# Fitting a nanobody to an Eisenbacteria RNA-binding protein

A glycine lies at the heart of this site on an RNA-binding protein from Eisenbacteria bacterium. With no side chain to cover it, its stretch of strand offers bare backbone for hydrogen bonding.

Target sequence: MRLDLVLNHLCVFKTRSQAGKACDGGRVWVNGEAARASRPVHVGDVIRFRDSLARFEEEIEVLEVPSGPVPKSRAREMFRVLERRRIENPWDE

Starting nanobody (VHH) sequence: QVQLVESGGGLVQAGGSLRLSCAASGFTISGTNSHWYRQAPGKEREWVAAIVRYTGGTHYADSVKGRFTISRDNAKNTVYLQMNSLKPEDTAVYYCNVNKYDPGKPAKTYWGQGTQVTVSA

Co-folded model of the target and the binder:
């Protein structure tokens, strides 16, 4: 399933359009590489992303790949938050 | 120093078998989510298989299900890809990819340099 859809179905981004803009804006990495919205996602992938203001960065481990929309409570079971931090140095990748 | 070294590639006839190895040093492979990817010339990189950290749960691309088996040997700190019933379309450079998780630190992702697999008709 495409990265933008997965991010939306996991409720990481509220809309697919927001997830797509994040990918196209270079704010999403999969397994350490900048990723386009169309990149397939698989179990065990690590997704790192920044908000639109680049003030926060979050990193998640994919436990299950959704086949479509899921309730928020179910979505929370399909990934694990590995790290969340404030971005205080804009040079920090 | 952290390293991933793939080996076991080569030339094989269609219907044959190969076993790829991804040997890890500088960290413990069982604590990582490990993947095999492949890339044929002129094509996009394709995910092949994954083995999940600690539990050892396995997942496969539809194109390789029933023919390829991913496994992990914790004593040798190595991930394997057993490839059976090989087809010419399996020809690619195969890459090992590993996500290492340390408590309190960002996950670290490592890629090997790849090993060539060529399947002749």
């Amino acid at each position: 399933m495409r990265l933008d859809l997965v991010l939306n179905h996991l409720c990481v981004f509220k809309t697919r359009s927001q997830a797509g803009k994040a990918c196209d804006g270079g704010r999403v990495w999969v397994n350490g590489e900048a990723a386009r919205a169309s990149r397939p996602v698989h179990v065990g992938d690590v997704i790192r992303f920044r908000d639109s203001l680049a003030r926060f960065e979050e990193e998640i481990e994919v436990l299950e790949v959704p086949s479509g929309p899921v309730p928020k409570s179910r979505a929370r079971e399909m990934f694990r938050v590995l790290e969340r931090r404030r971005i205080e140095n804009p040079w920090d990748e | 120093q952290v390293q991933l070294v793939e080996s076991g590639g080569g030339l094989v006839q269609a219907g044959g078998s190969l076993r790829l190895s991804c040997a890890a040093s500088g960290f413990t492979i069982s604590g990582t989510n490990s993947h095999w990817y492949r890339q044929a010339p002129g094509k996009e990189r394709e995910w092949v298989a994954a083995i999940v950290r600690y539990t050892g749960g396995t997942h496969y691309a539809d194109s390789v299900k029933g023919r390829f088996t991913i496994s992990r040997d914790n004593a040798k700190n190595t991930v394997y890809l057993q490839m059976n019933s090989l087809k010419p379309e399996d020809t690619a450079v195969y890459y090992c990819n590993v996500n290492k998780y340390d408590p309190g630190k960002p996950a670290k992702t490592y890629w090997g340099q790849g090993t060539q697999v060529t399947v002749s008709a």

Nothing here was measured in an experiment: all structures and binding effects are computed predictions. Numbering runs sequentially along each chain and follows no antibody scheme.

At the start, binder N33, H35 and N99 surround the glycine, target G44. Binder Y101 and A107 rest on target V46, and binder R53 forms a salt bridge with target E61. Each design makes substitutions in the reference, the best binder so far, and is judged against it.

## Design 1

Would N to Y at position 33 hurt how this binder sticks to the target?

Result: Yes, it is predicted to hurt. N33, in CDR1, sits against target G44 and hydrogen-bonds to target E61. With tyrosine, the binder has no reliable modelled placement, perhaps because the ring is too large to reproduce the short amide's fit. The starting design remains the reference.

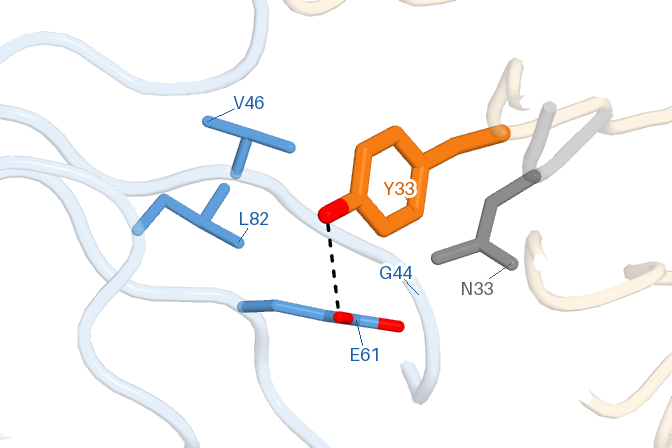
N to Y at position 33, with the old side chain gray, the new one orange, and target G44, V46, E61 and L82 blue. The close-ups each come from a single predicted structure, whose polar contacts are dashed; a bond that most other predictions lack is treated as absent in the text.

## Design 2

If the variant with A to F at position 107 were made, would it lose grip on the target?

Result: Yes, its grip is expected to loosen. A107, in CDR3, touches target V46 while its backbone hydrogen-bonds to target E59. The variant yields no trustworthy complex, so crowding by the ring is only a plausible explanation. Alanine stays.

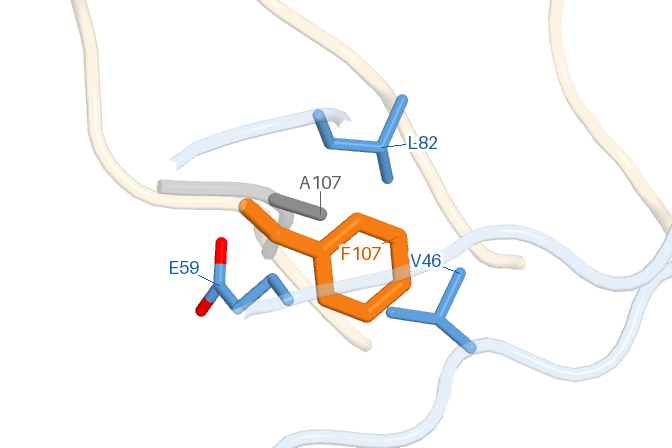
A to F at position 107, beside target V46, E59 and L82.

## Design 3

Does combining H to Y at position 35, N to F at position 99 and P to R at position 106 strengthen binding?

Result: No, predicted binding gets weaker. H35 in CDR1 and N99 in CDR3 hydrogen-bond to the backbone of target G44, whereas binder P106 only grazes target E59. Phenylalanine's side chain cannot make such a bond, but the variant's placement is uncertain and no single substitution can be blamed. None is kept.

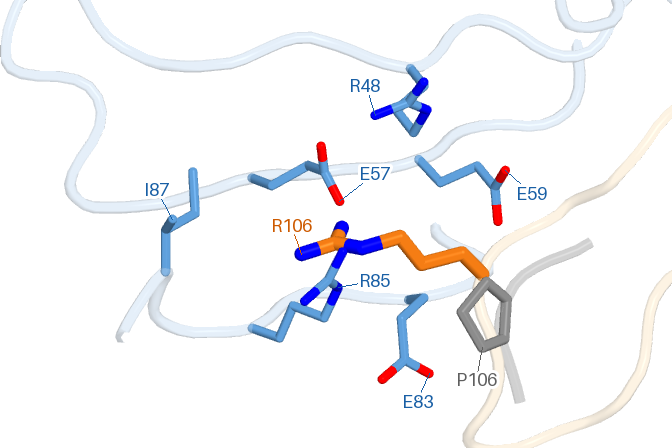
P to R at position 106, overlaid on the reference pose near target R48, E59 and E83.

## Design 4

Could H to D at position 59 cost the binder some of its grip?

Result: No, the predicted grip stays about as before. H59, in CDR2, leans on target V43. Aspartate finds no lasting partner, and binder A107 also loses its packing against target V46. These losses appear tolerable, but nothing is gained and the reference stands.

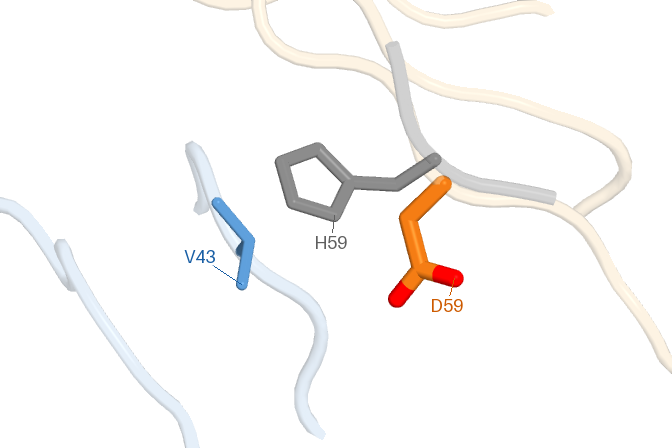
H to D at position 59, beside target V43.

## Design 5

Would H to Y at position 35, R to K at position 53 and G to K at position 104 together hurt binding?

Result: Yes, they are predicted to hurt. In the reference, binder H35 bonds to the backbone of target G44, binder R53 pairs with target E61, and binder G104 brushes target E83. The variant cannot be placed with confidence and is dropped. It shares Y35 with Design 3, which casts suspicion on that larger ring without isolating it.

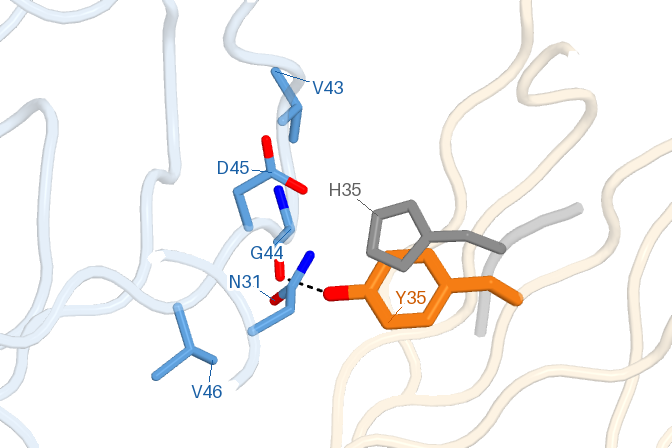
H to Y at position 35, near target N31, G44 and V46.

## Design 6

If the variant with Y to F at position 101 were made, would it lose grip?

Result: No, its modelled grip would tighten. This CDR3 ring lies against target V46, E61 and L82 with or without its hydroxyl, and binder Y54 now also meets target R80. The greasy valine and leucine may prefer a less polar neighbour, although the ring's unchanged contacts do not establish that. This design becomes the reference.

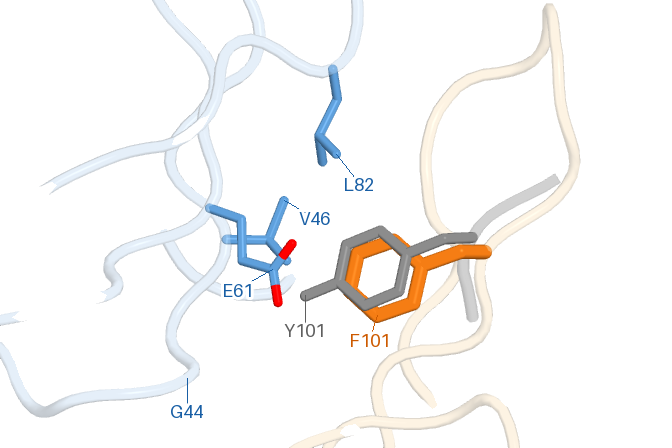
Y to F at position 101, among target V46, E61 and L82.

## Design 7

Does F to L at position 101 strengthen binding to the target?

Result: No, computed binding stays about the same. Leucine keeps the contact with target E61 but gives up target V46 and L82. A smaller nonpolar side chain seems to suffice, though the contacts do not explain why the loss costs so little. F101 is retained.

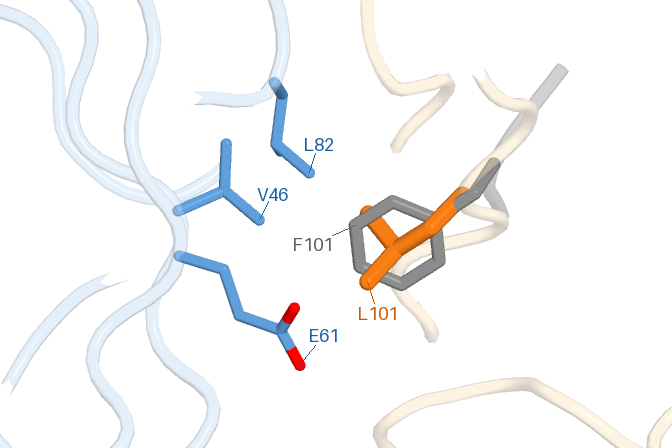
F to L at position 101, with target V46, E61 and L82.

## Design 8

Could V to A at position 52 cost the binder some of its grip?

Result: No, the grip is expected to stay much as before. V52, in CDR2, only skims target V43 and G44, and alanine still skims that valine. Trimming such a lightly engaged side chain probably removes little. The reference is unchanged.

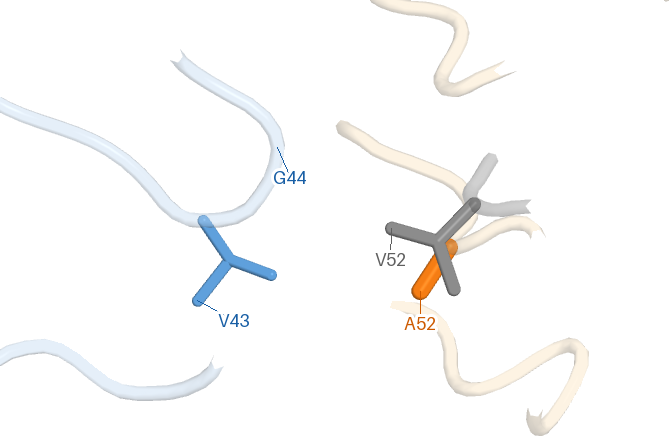
V to A at position 52, near target V43 and G44.

## Design 9

Would N to L at position 97 hurt how the binder sticks?

Result: No, it is predicted to help a great deal. N97, at the base of CDR3, hardly reaches target N31, whereas leucine settles against it. Leucine may fill the space without the cost of burying an unpaired amide: even a polar target residue offers a surface for packing. L97 joins the reference.

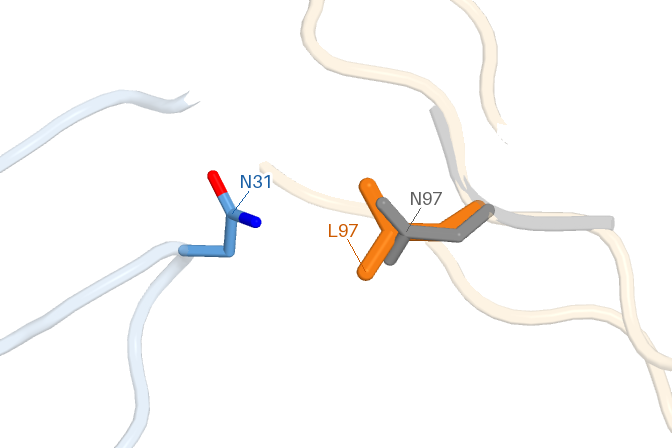
N to L at position 97, beside target N31.

## Design 10

If a variant combined V to A at position 52, Y to K at position 54 and T to G at position 55, would it lose grip?

Result: No, its predicted grip would tighten. In CDR2, V52 by now rests on target V43, which alanine only grazes. Binder K54 trades tyrosine's packing on target R80 for a nearby like charge, and position 55 has no stable contact before or after. These contacts do not explain the gain. A52 alone is neutral in Design 8, and the credit here belongs to the set, which enters the reference whole.

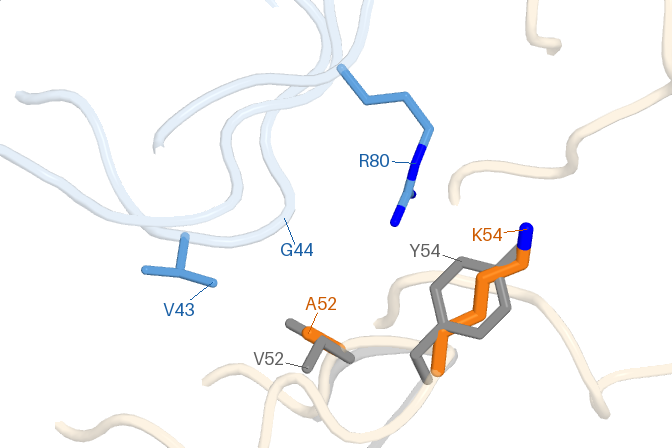
V to A at position 52 and Y to K at position 54, with target V43, G44 and R80.

## Design 11

Does combining L to D at position 97, N to Y at position 99 and A to N at position 107 strengthen binding?

Result: No, predicted binding gets far weaker. The original CDR3 residues together cover target N31 and V46 and hydrogen-bond to target N31, G44 and E59. No dependable pose emerges for the variant. A buried charge at 97 or a bulky ring at 99 could contribute, but the effects are not separated. The reference holds.

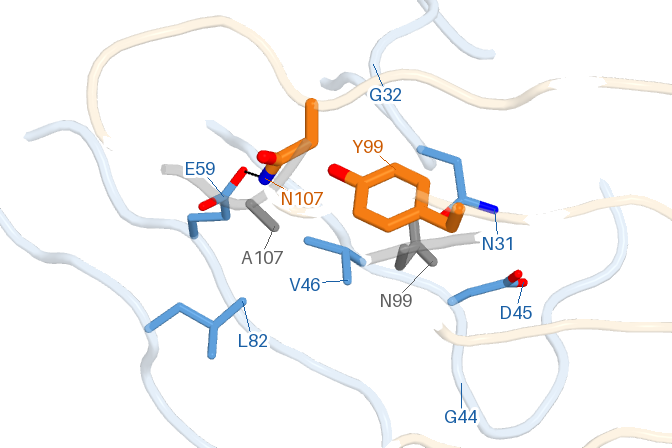
N to Y at position 99 and A to N at position 107, near target N31, G44, V46 and E59.

## Design 12

Could A to V at position 107 cost the binder some grip?

Result: No, the modelled grip is about the same. Valine preserves the contact with target V46 and the backbone hydrogen bond to target E59. It adds packing on that glutamate, while binder P106 loses the contact it now has with target E83. A modest nonpolar enlargement appears to fit, but alanine stays.

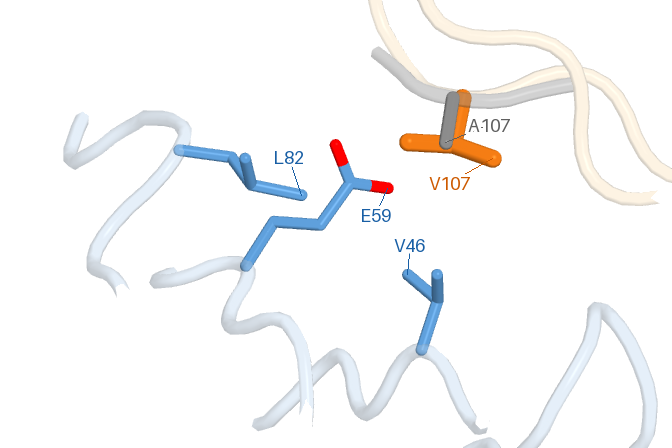
A to V at position 107, beside target V46, E59 and L82.

## Design 13

Would A to N at position 107 hurt how the binder sticks?

Result: Yes, it is expected to hurt. Asparagine hydrogen-bonds to target E59, but alanine's backbone bond and its packing on target V46 disappear. Binder P106 also leaves target E83, and binder K54 no longer sits close to target R80. A polar amide seems a poor replacement for a methyl group facing valine. It is not adopted.

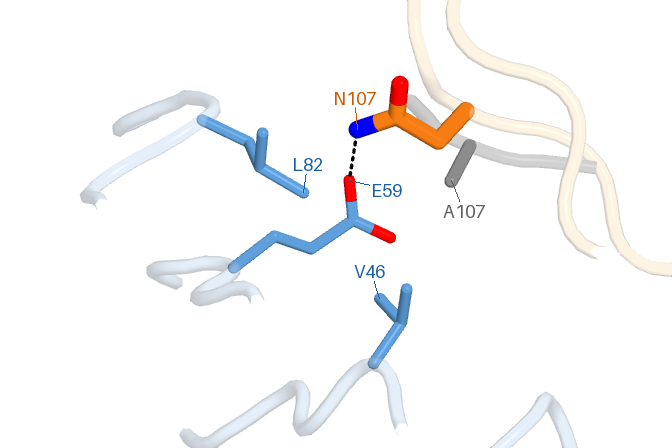
A to N at position 107, with target V46, E59 and L82.

## Design 14

If the variant with N to L at position 33 were made, would it lose grip?

Result: Yes, its predicted grip would loosen sharply. In this reference, N33 hydrogen-bonds to target E61 and the backbone of target G44. Leucine is similar in size but has no polar group, and the variant finds no convincing pose. Together with Design 1, this suggests that the position needs compact hydrogen-bonding chemistry. N33 stays.

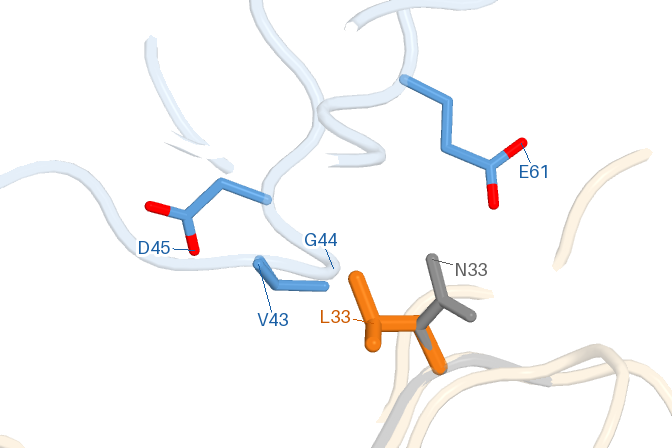
N to L at position 33, overlaid on the reference pose near target G44 and E61.

## Design 15

Does combining A to M at position 52, F to W at position 101 and P to V at position 106 strengthen binding?

Result: No, computed binding gets much weaker. Methionine reaches target V43, G44, E61 and L63, tryptophan keeps phenylalanine's partners, and position 106 switches from target E83 to R48. Hydrogen bonds appear elsewhere, while binder A107 loses target V46. The larger residues might strain the fit, but the contacts do not account for so large a drop. The set is discarded.

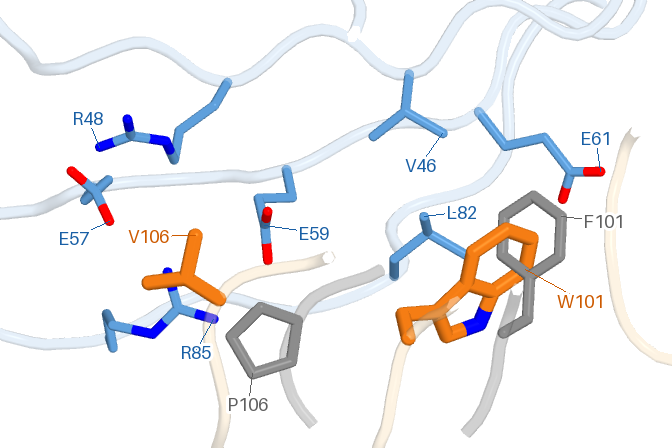
F to W at position 101 and P to V at position 106, near target V46, R48, E61 and L82.

## Design 16

Could G to R at position 56, L to F at position 97 and K to R at position 105 together cost some grip?

Result: Yes, the predicted grip loosens. Binder R56 gains packing on target L63 and a salt bridge to target E64, but approaches the positive target R80. Binder F97 still meets target N31, and binder R105 remains peripheral. Hydrogen bonds from binder H35 to target G44 and from binder Y37 to target R39 vanish, which may outweigh the gains. The reference stands.

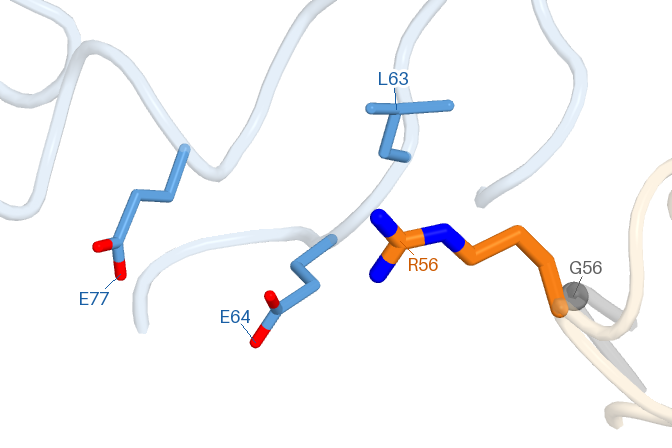
G to R at position 56, with target L63, E64 and E77.

## Design 17

Would N to V at position 99, F to V at position 101 and T to P at position 109 together hurt binding?

Result: Yes, they are predicted to hurt. Binder V99 touches target N31 and V46 but lacks asparagine's hydrogen bonds, and binder V101 retains only target L82. Proline keeps threonine's contact with target N31, which binder L97 loses. New contacts from binder R53 and G104 apparently fail to offset a thinner central interface. None of these substitutions is carried forward.

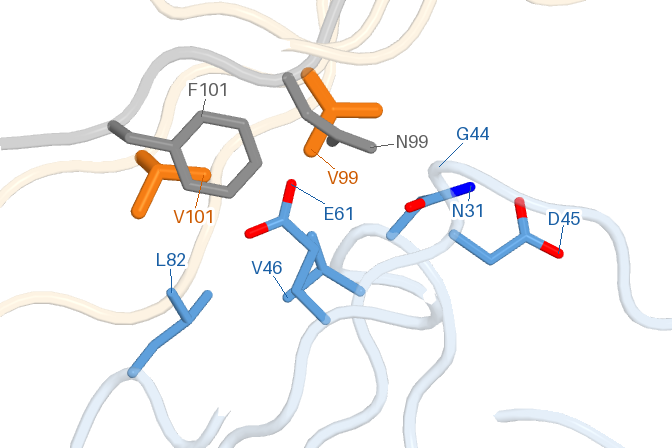
N to V at position 99 and F to V at position 101, near target N31, G44, V46 and L82.

## Design 18

If the variant with A to W at position 107 were made, would it lose grip?

Result: Yes, its computed grip would loosen. Tryptophan spreads over target N31, V46, E59 and L82 and hydrogen-bonds to the glutamate. However, the bond from the binder's backbone is gone, as is the contact of binder P106 with target E83. As with phenylalanine, bulk may displace the loop. Alanine is kept.

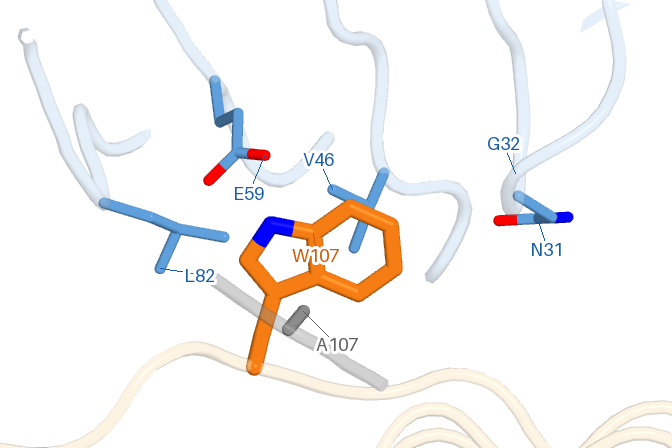
A to W at position 107, among target N31, V46, E59 and L82.

## What the target asks of a binder

Design 10 is the best overall, with a confidently modelled interface and predicted binding far better than at the start. It carries V to A at position 52, Y to K at position 54, T to G at position 55, N to L at position 97 and Y to F at position 101.

Final sequence: QVQLVESGGGLVQAGGSLRLSCAASGFTISGTNSHWYRQAPGKEREWVAAIARKGGGTHYADSVKGRFTISRDNAKNTVYLQMNSLKPEDTAVYYCLVNKFDPGKPAKTYWGQGTQVTVSA

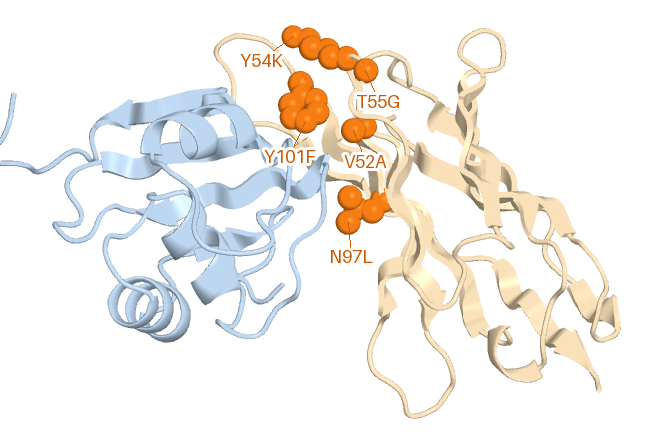
The final complex, with the target pale blue, the binder pale orange and side chains that differ from the start as orange spheres.

The predictions favor a polar centre, with binder N33, H35 and N99 hydrogen-bonding to the backbone of target G44. The case is clearest for N33, since the other two change only in combinations. Nearby, binder R53 pairs with target E61, and framework Y37 and W47 meet target R39 and H42.

Around that centre, they favor nonpolar side chains of fitting size: leucine at 97 against target N31, phenylalanine at 101 over target V46, E61 and L82 (leucine does about as well), and alanine or valine at 107, preserving the backbone bond to target E59. Position 59 tolerates aspartate, and position 52 accepts valine or alanine.

The predictions argue against replacing the central hydrogen-bonding residues with greasy or bulky ones, putting an aromatic ring or asparagine at 107, and enlarging side chains merely to touch more of the target.